Engineer: The target is a metalloregulator ArsR/SmtB family transcription factor, with this sequence: MAAKQKSFNMERFFQALGDNTRLRLLNLMGDQELCVCYFVEILGQSQPKISRHLAYLRNAGIVTARRDGKWMHYRIVMPPNEGAAQVLQQMLQWFKEEKTMQADRAKLTKACCMPEKFGTLQGVPLPTPVNSFPILASR

The starting minibinder is: RLSFEELAAGMGDDEEAADAAEIAYMELEPYLDSTDPEEVRFVEDYLDDREGDDEVSDDMRAFLAALRADLAA

This is the structural model for those sequences.
């Protein structure tokens, strides 16, 4: 089914950001769409646990899911509230200076360049660039 | 094979549980009729993991039970 267009809920938005695993997922997605397999490999958590967090982010209006055959992909979407979108964009800029977030993205880079060294990533679609904040980029 | 709406029929009004169940369904659905042993094990391990989660809601538990019953049919 198509995702429902829910009214923006500020409390749910900030609650979604209040978890370390969900922050790491957002950092890995950043400006790209990722197959769930990358989150499993990089974070070392089981797929159902990661997917619960992704569902929470989707419910909050921060992430969208796309199925392509057997592959599930996730990306950040612009929240329907401009203030929330600005918060999210600034948060992602902040993460670029955080050591643990940098380490996670370094693992992602290695996984994309050498998928054969990560047994579960062979044949997995590569991440693809997205522009999650097109309106904010003009401001 | 039951649709997500049929599997979710026993769930209550918990929107977070419904969203989590839908994502789980989308991730599992391509494999539910598989005869590949690795894919069958993936589905079973996924369900075992979700069922063992300390924070699983009653609504999510109802969904997982319905899916288990459908797989057994």
């Amino acid at each position: 089914m198509a995702a429902k267009q829910k009214s923006f809920n500020m409390e749910r938005f900030f609650q979604a950001l209040g978890d370390n695993t969900r922050l790491r997922l957002l950092n890995l997605m950043g400006d790209q769409e990722l197959c769930v397999c990358y989150f499993v490999e990089i974070l070392g958590q089981s797929q159902p646990k990661i997917s619960r967090h992704l569902a929470y982010l989707r419910n909050a209006g921060i992430v969208t899911a796309r199925r392509d055959g057997k592959w599930m992909h996730y990306r950040i979407v612009m929240p329907p509230n401009e203030g929330a979108a600005q918060v999210l964009q600034q948060m992602l800029q902040w993460f670029k200076e955080e050591k643990t977030m940098q380490a996670d993205r370094a693992k992602l880079t290695k996984a994309c360049c050498m998928p054969e060294k990560f047994g579960t990533l062979q044949g997995v679609p590569l991440p693809t660039p997205v522009n999650s904040f097109p309106i904010l980029a003009s401001r | 094979r039951l649709s997500f709406e049929e599997l979710a029929a026993g769930m209550g009004d918990d929107e977070e549980a419904a969203d989590a169940a839908e994502i789980a369904y989308m991730e599992l659905e391509p494999y539910l009729d598989s005869t590949d042993p690795e894919e069958v094990r993936f589905v079973e391990d996924y369900l075992d993991d979700r069922e063992g989660d300390d924070e699983v809601s009653d609504d999510m538990r109802a969904f997982l039970a319905a899916l288990r019953a459908d797989l057994a049919a």

Analyst: All structures and binding effects here are model predictions, not experimental findings.

Engineer: The first trial makes D48E and D49E in the binder's third helix. Is that bad news for binding?

Analyst: No, good news: predicted binding rises, and both substitutions carry forward. Position 48 has no lasting target contact either way. E49 keeps the hydrogen bond to target S46 and the contact with P48, but loses the salt bridge to K49. Binder R50 shifts from target R52 to P48, and binder M26 meets target M1. These changes don't clearly explain the gain.

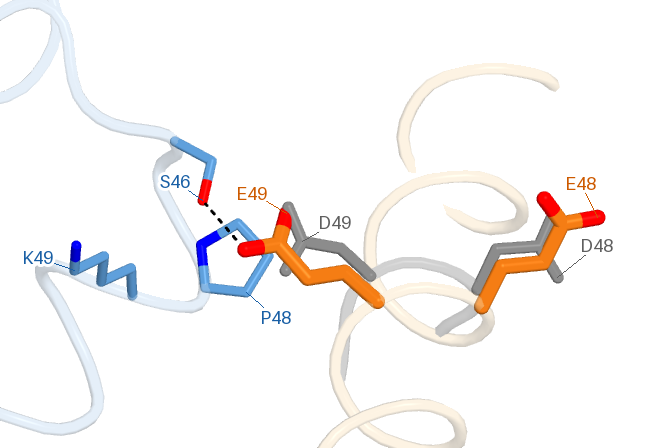
D49E and D48E by target S46, P48 and K49, with old side chains gray, new ones orange and target residues blue. Here and below, any dashes link polar atoms that lie close in one sampled model; the text follows the consensus of the predictions, so the two can differ.

Engineer: Evaluate the effect of E22L, in the second helix.

Analyst: Predicted affinity falls sharply against the running best, and the model cannot place the binder reliably. E22 forms a salt bridge with target R58, which uncharged leucine cannot replace, so that pairing probably matters.

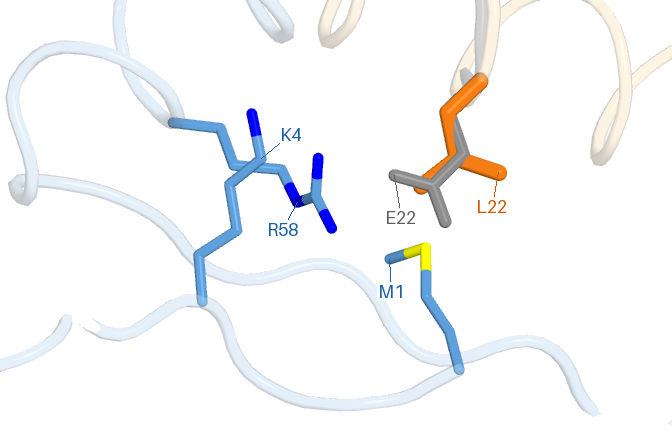
E22L overlaid on the earlier pose, with target M1, K4 and R58.

Engineer: Does E27Q, in the same helix, impair binding?

Analyst: Yes, severely in the prediction, leaving no trustworthy pose. E27 hydrogen-bonds to target Q47, S51 and Y74 and lies against M72. Glutamine is similar in size, but swaps an accepting oxygen for a donating group and loses the charge. This network seems to need the carboxylate.

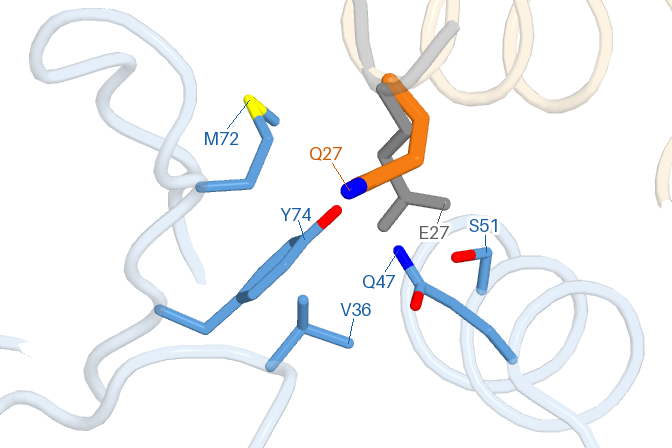
E27Q with target V36, Q47, S51, M72 and Y74.

Engineer: Is I23W, a helical turn earlier, bad news?

Analyst: Yes, predicted binding suffers greatly, and the binder's placement becomes uncertain. I23 nestles against target A55 and R58, where tryptophan is probably too bulky.

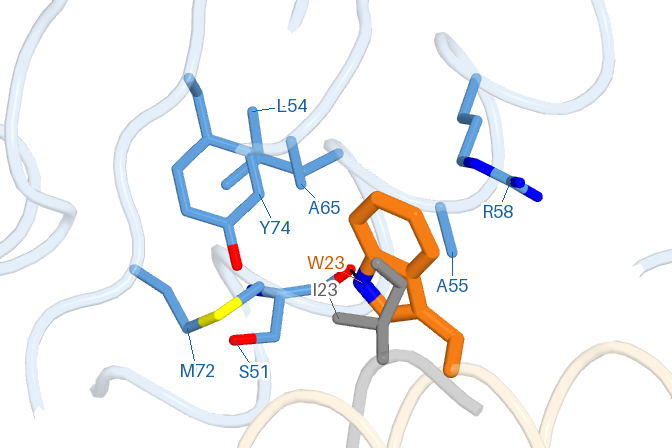
I23W with target S51, L54, A55, R58, A65, M72 and Y74.

Engineer: Evaluate E55K, in a binder loop.

Analyst: Predicted affinity drops steeply, with no dependable complex. E55 pairs with target R52 in the starting design. Lysine would bring a positive charge toward that arginine, probably turning attraction into repulsion.

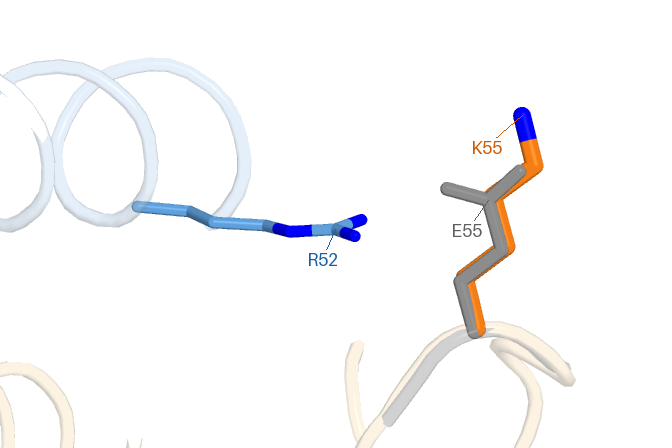
E55K overlaid on the earlier pose, with target R52.

Engineer: Do E15K and E16D, in the second helix, impair binding?

Analyst: Yes, binding is predicted to weaken. E15 grazes target K4, K6 and N59, while K15 grazes only N59. Position 16 goes from brushing N59 to hydrogen-bonding with it and forming a salt bridge with target R12. However, binder D19 loses its bridge to K6, and binder M26 leaves M1. Lysine may be unwelcome near the target's lysines, but this trial cannot separate the substitutions.

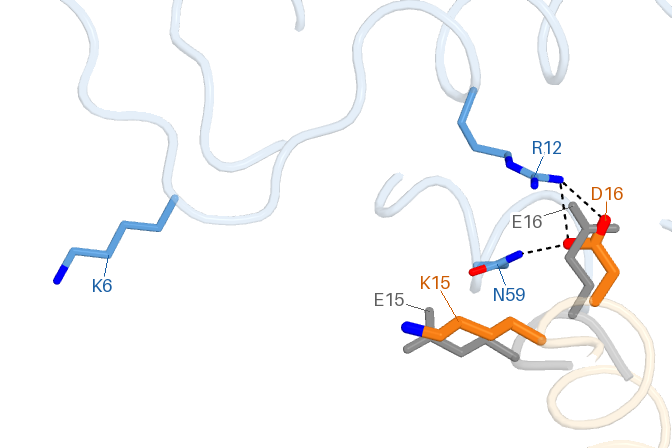
E16D and E15K with target K6, R12 and N59.

Engineer: Is pairing P30Y in the second helix with F42L in the third bad news?

Analyst: Yes, predicted binding suffers. P30 rests against target K70, and Y30 adds G69, but L42 loses the contact F42 makes with target Q47. Binder M26 also loses its backbone hydrogen bond to target R67, and binder Y31 and E39 lose their polar links to K70. Tyrosine may disturb that target loop, though either substitution could be responsible.

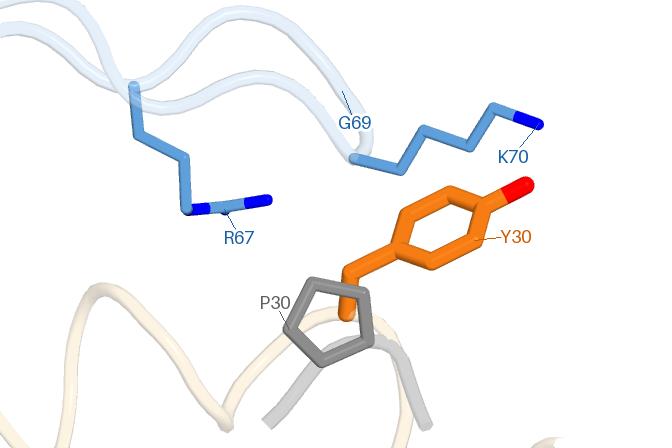
P30Y with target R67, G69 and K70.

Engineer: Evaluate F42R alone.

Analyst: Predicted affinity decreases. Arginine hydrogen-bonds to target Q47 where phenylalanine lay against it, and binder M26 loses touch with target M1. An exposed hydrogen bond competes with water, so it may be a poor trade for the ring's packing.

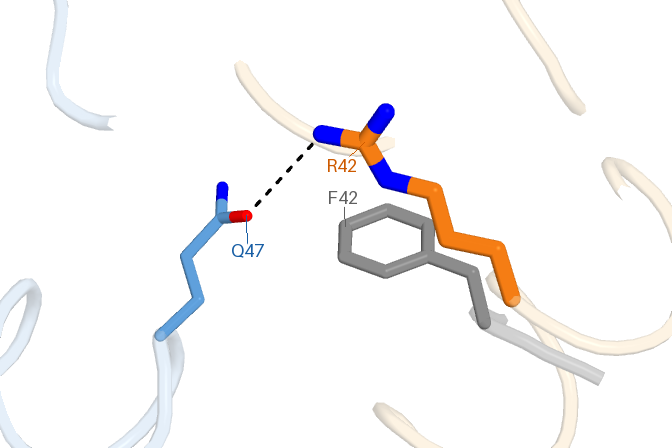
F42R with target Q47.

Engineer: Does E16D with E39S, in the third helix, impair binding?

Analyst: Yes, the model expects weaker binding. D16 again engages target R12 and N59. S39 gives up the glutamate's salt bridge to target K70, and binder Y31 loses its hydrogen bond to that residue's backbone. A looser hold on K70 is a plausible cause, but E16D appears in both weakened pairs and cannot be cleared.

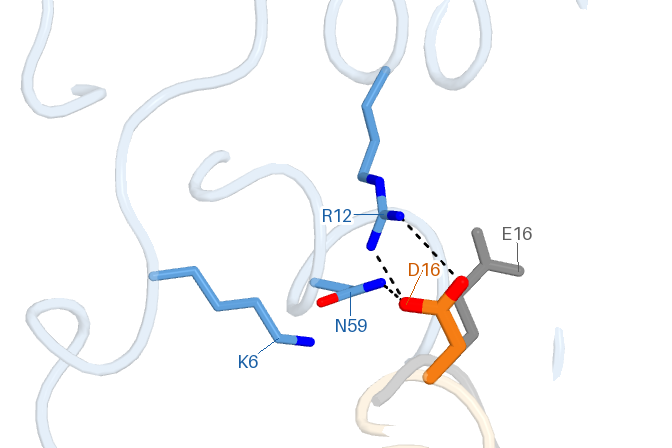
E16D with target K6, R12 and N59.

Engineer: Is E15L bad news?

Analyst: No, it's neutral news: predicted binding is about the same, and the running best stays. Leucine only skims target N59. The links from binder D19 to target K6 and from binder M26 to target M1 vanish again, so they appear dispensable and probably don't explain the earlier declines.

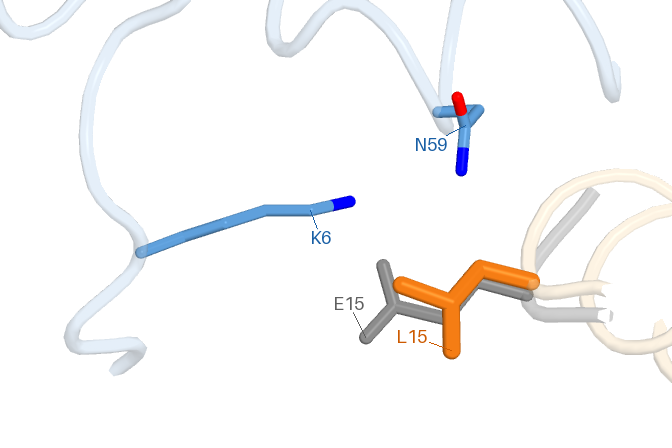
E15L with target K6 and N59.

Engineer: Evaluate D19Y, in the second helix.

Analyst: Predicted affinity decreases greatly, with no credible pose. D19 forms salt bridges with target K4, K6 and R58 and hydrogen-bonds to N59. Tyrosine removes the charge and adds a long aromatic side chain that may not fit.

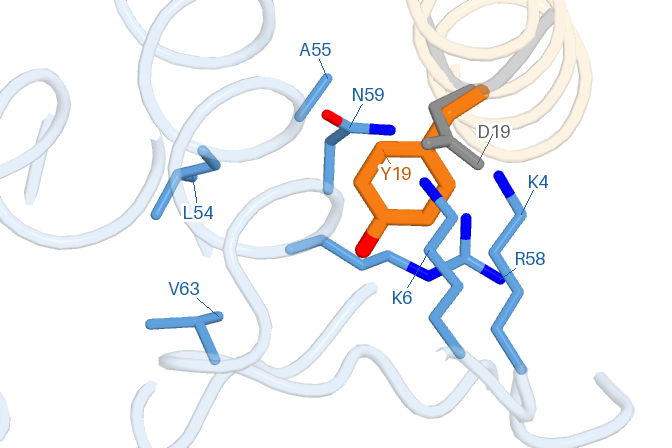
D19Y overlaid on the earlier pose, with target K4, K6, L54, A55, R58, N59 and V63.

Engineer: Do E16Q, E22Q and the loop substitution D53N impair binding?

Analyst: Yes, predicted binding is badly impaired, and the pose is unresolved. E16 only brushes target N59, but E22 pairs with target R58 and D53 with R52. Amides cannot form those salt bridges. That fits the E22L result, though no single substitution can be blamed.

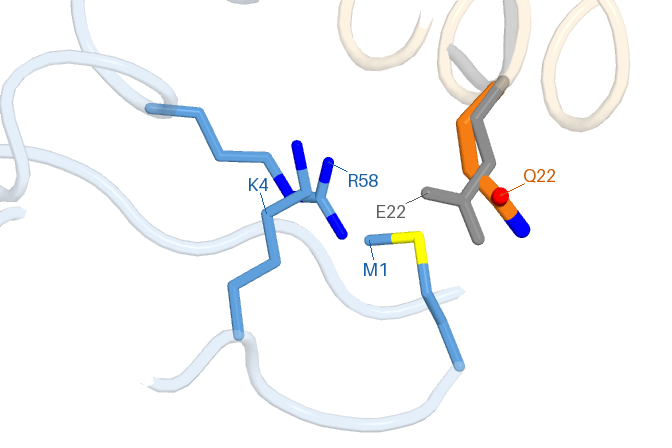
E22Q overlaid on the earlier pose, with target M1, K4 and R58.

Engineer: Is E27D with D53P bad news?

Analyst: Yes, predicted binding suffers heavily, and no convincing pose emerges. Aspartate keeps the charge at 27 but may fall short of target Q47, S51 and Y74. Proline removes the bridge to target R52 and constrains the binder's loop. Either could account for it.

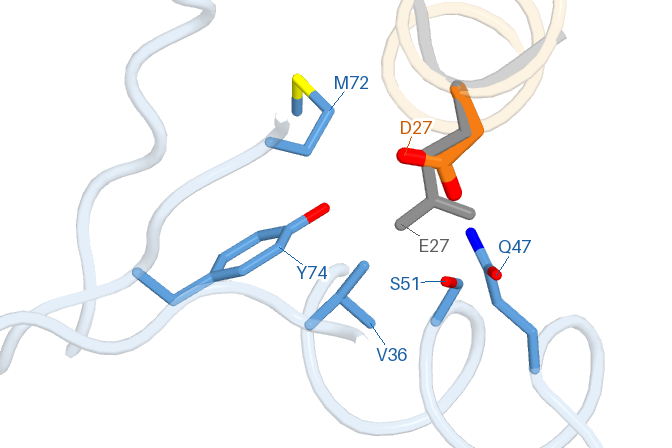
E27D overlaid on the earlier pose, with target V36, Q47, S51, M72 and Y74.

Engineer: Evaluate P30I, Y31F and D53E together.

Analyst: Predicted affinity is far lower, with no reliable placement. Binder P30 and Y31 both lie against target K70, and Y31 hydrogen-bonds to its backbone. Phenylalanine lacks the hydroxyl, isoleucine changes the local shape, and glutamate lengthens the acid facing target R52. Their separate effects are unknown.

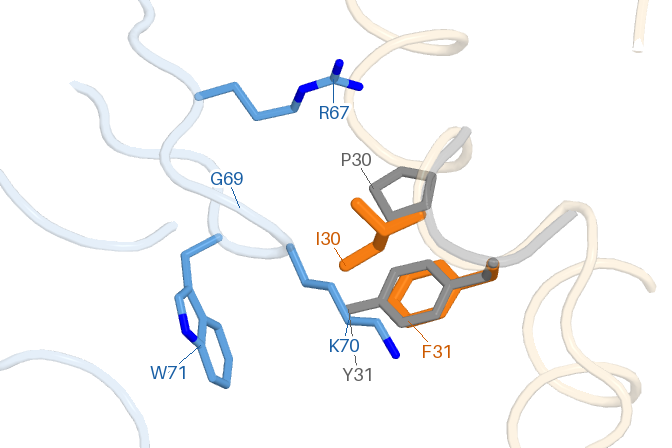
P30I and Y31F overlaid on the earlier pose, with target R67, G69, K70 and W71.

Engineer: Does D19H impair binding?

Analyst: No, it improves predicted binding and joins the running best. Histidine gives up the aspartate's salt bridges, but fits against target A55, R58 and N59 and hydrogen-bonds to the latter two. Binder M26 loses its M1 contact. So charge is not essential at 19, and tyrosine's problem is more likely size or geometry. A compact polar ring seems to offer both packing and hydrogen bonding.

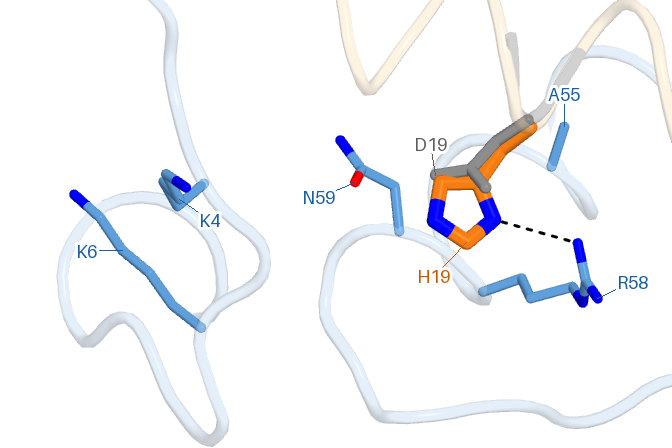
D19H with target K4, K6, A55, R58 and N59.

Engineer: Are A24L and M26L in the second helix, with R50Y in the third, bad news?

Analyst: No, good news: predicted binding rises, and all three carry forward. Position 24 makes no persistent target contact before or after. L26 preserves the backbone hydrogen bond to target R67 and the packing with M72. R50 touches target P48 and sits near the like-charged R52, whereas Y50 lies against R52. Binder P30 gains contact with R67, while E27 packs less against Q47. Replacing repulsion with aromatic packing is a plausible explanation, but R50Y is not tested alone.

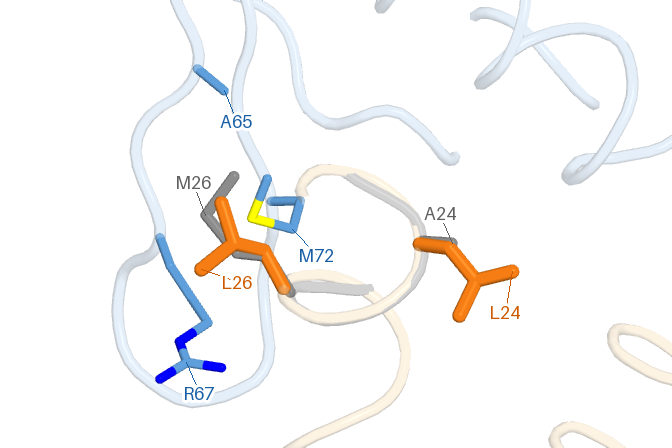
M26L and A24L with target A65, R67 and M72.

Engineer: Evaluate H19F with F42N.

Analyst: Predicted affinity falls far below the running best. F19 still touches target R58 and N59 but loses histidine's hydrogen bonds and its contact with A55. N42 no longer holds target Q47. Both losses probably matter, in unknown proportions.

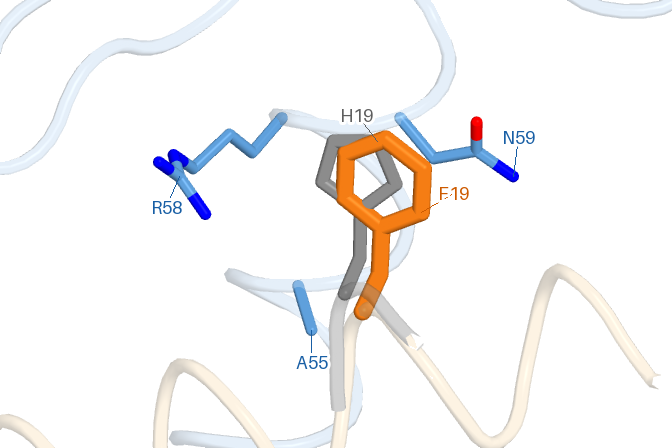
H19F with target A55, R58 and N59.

Engineer: Which design is best overall?

Analyst: The one carrying D19H, A24L, M26L, D48E, D49E and R50Y. It is predicted to bind far better than the start, with a confidently modelled interface. Its sequence is: RLSFEELAAGMGDDEEAAHAAEILYLELEPYLDSTDPEEVRFVEDYLEEYEGDDEVSDDMRAFLAALRADLAA

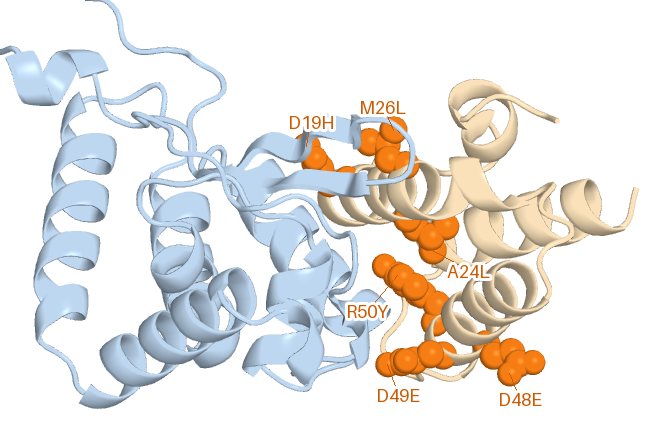
The final complex, with the target pale blue, the binder pale orange and side chains that differ from the start as orange spheres.

Engineer: What does this target want from a binder?

Analyst: The predictions favor well-placed acids and closely fitting side chains. In the binder's second helix, they favor glutamate at 22 for target R58, glutamate at 27 for target Q47, S51 and Y74, histidine at 19 for target R58 and N59, and a modest hydrophobic residue such as isoleucine at 23. Position 15 tolerates leucine, and F42 is preferred against target Q47.

Combined substitutions give less certain support for keeping binder P30, Y31 and E39 around target K70, L26 against target M72, and Y50 and D53 beside target R52.

The predictions argue against tryptophan at 23, tyrosine at 19, removing the charge at 22 or 27, and lysine in place of the acid at 55. An added hydrogen bond or salt bridge does not by itself ensure better predicted binding.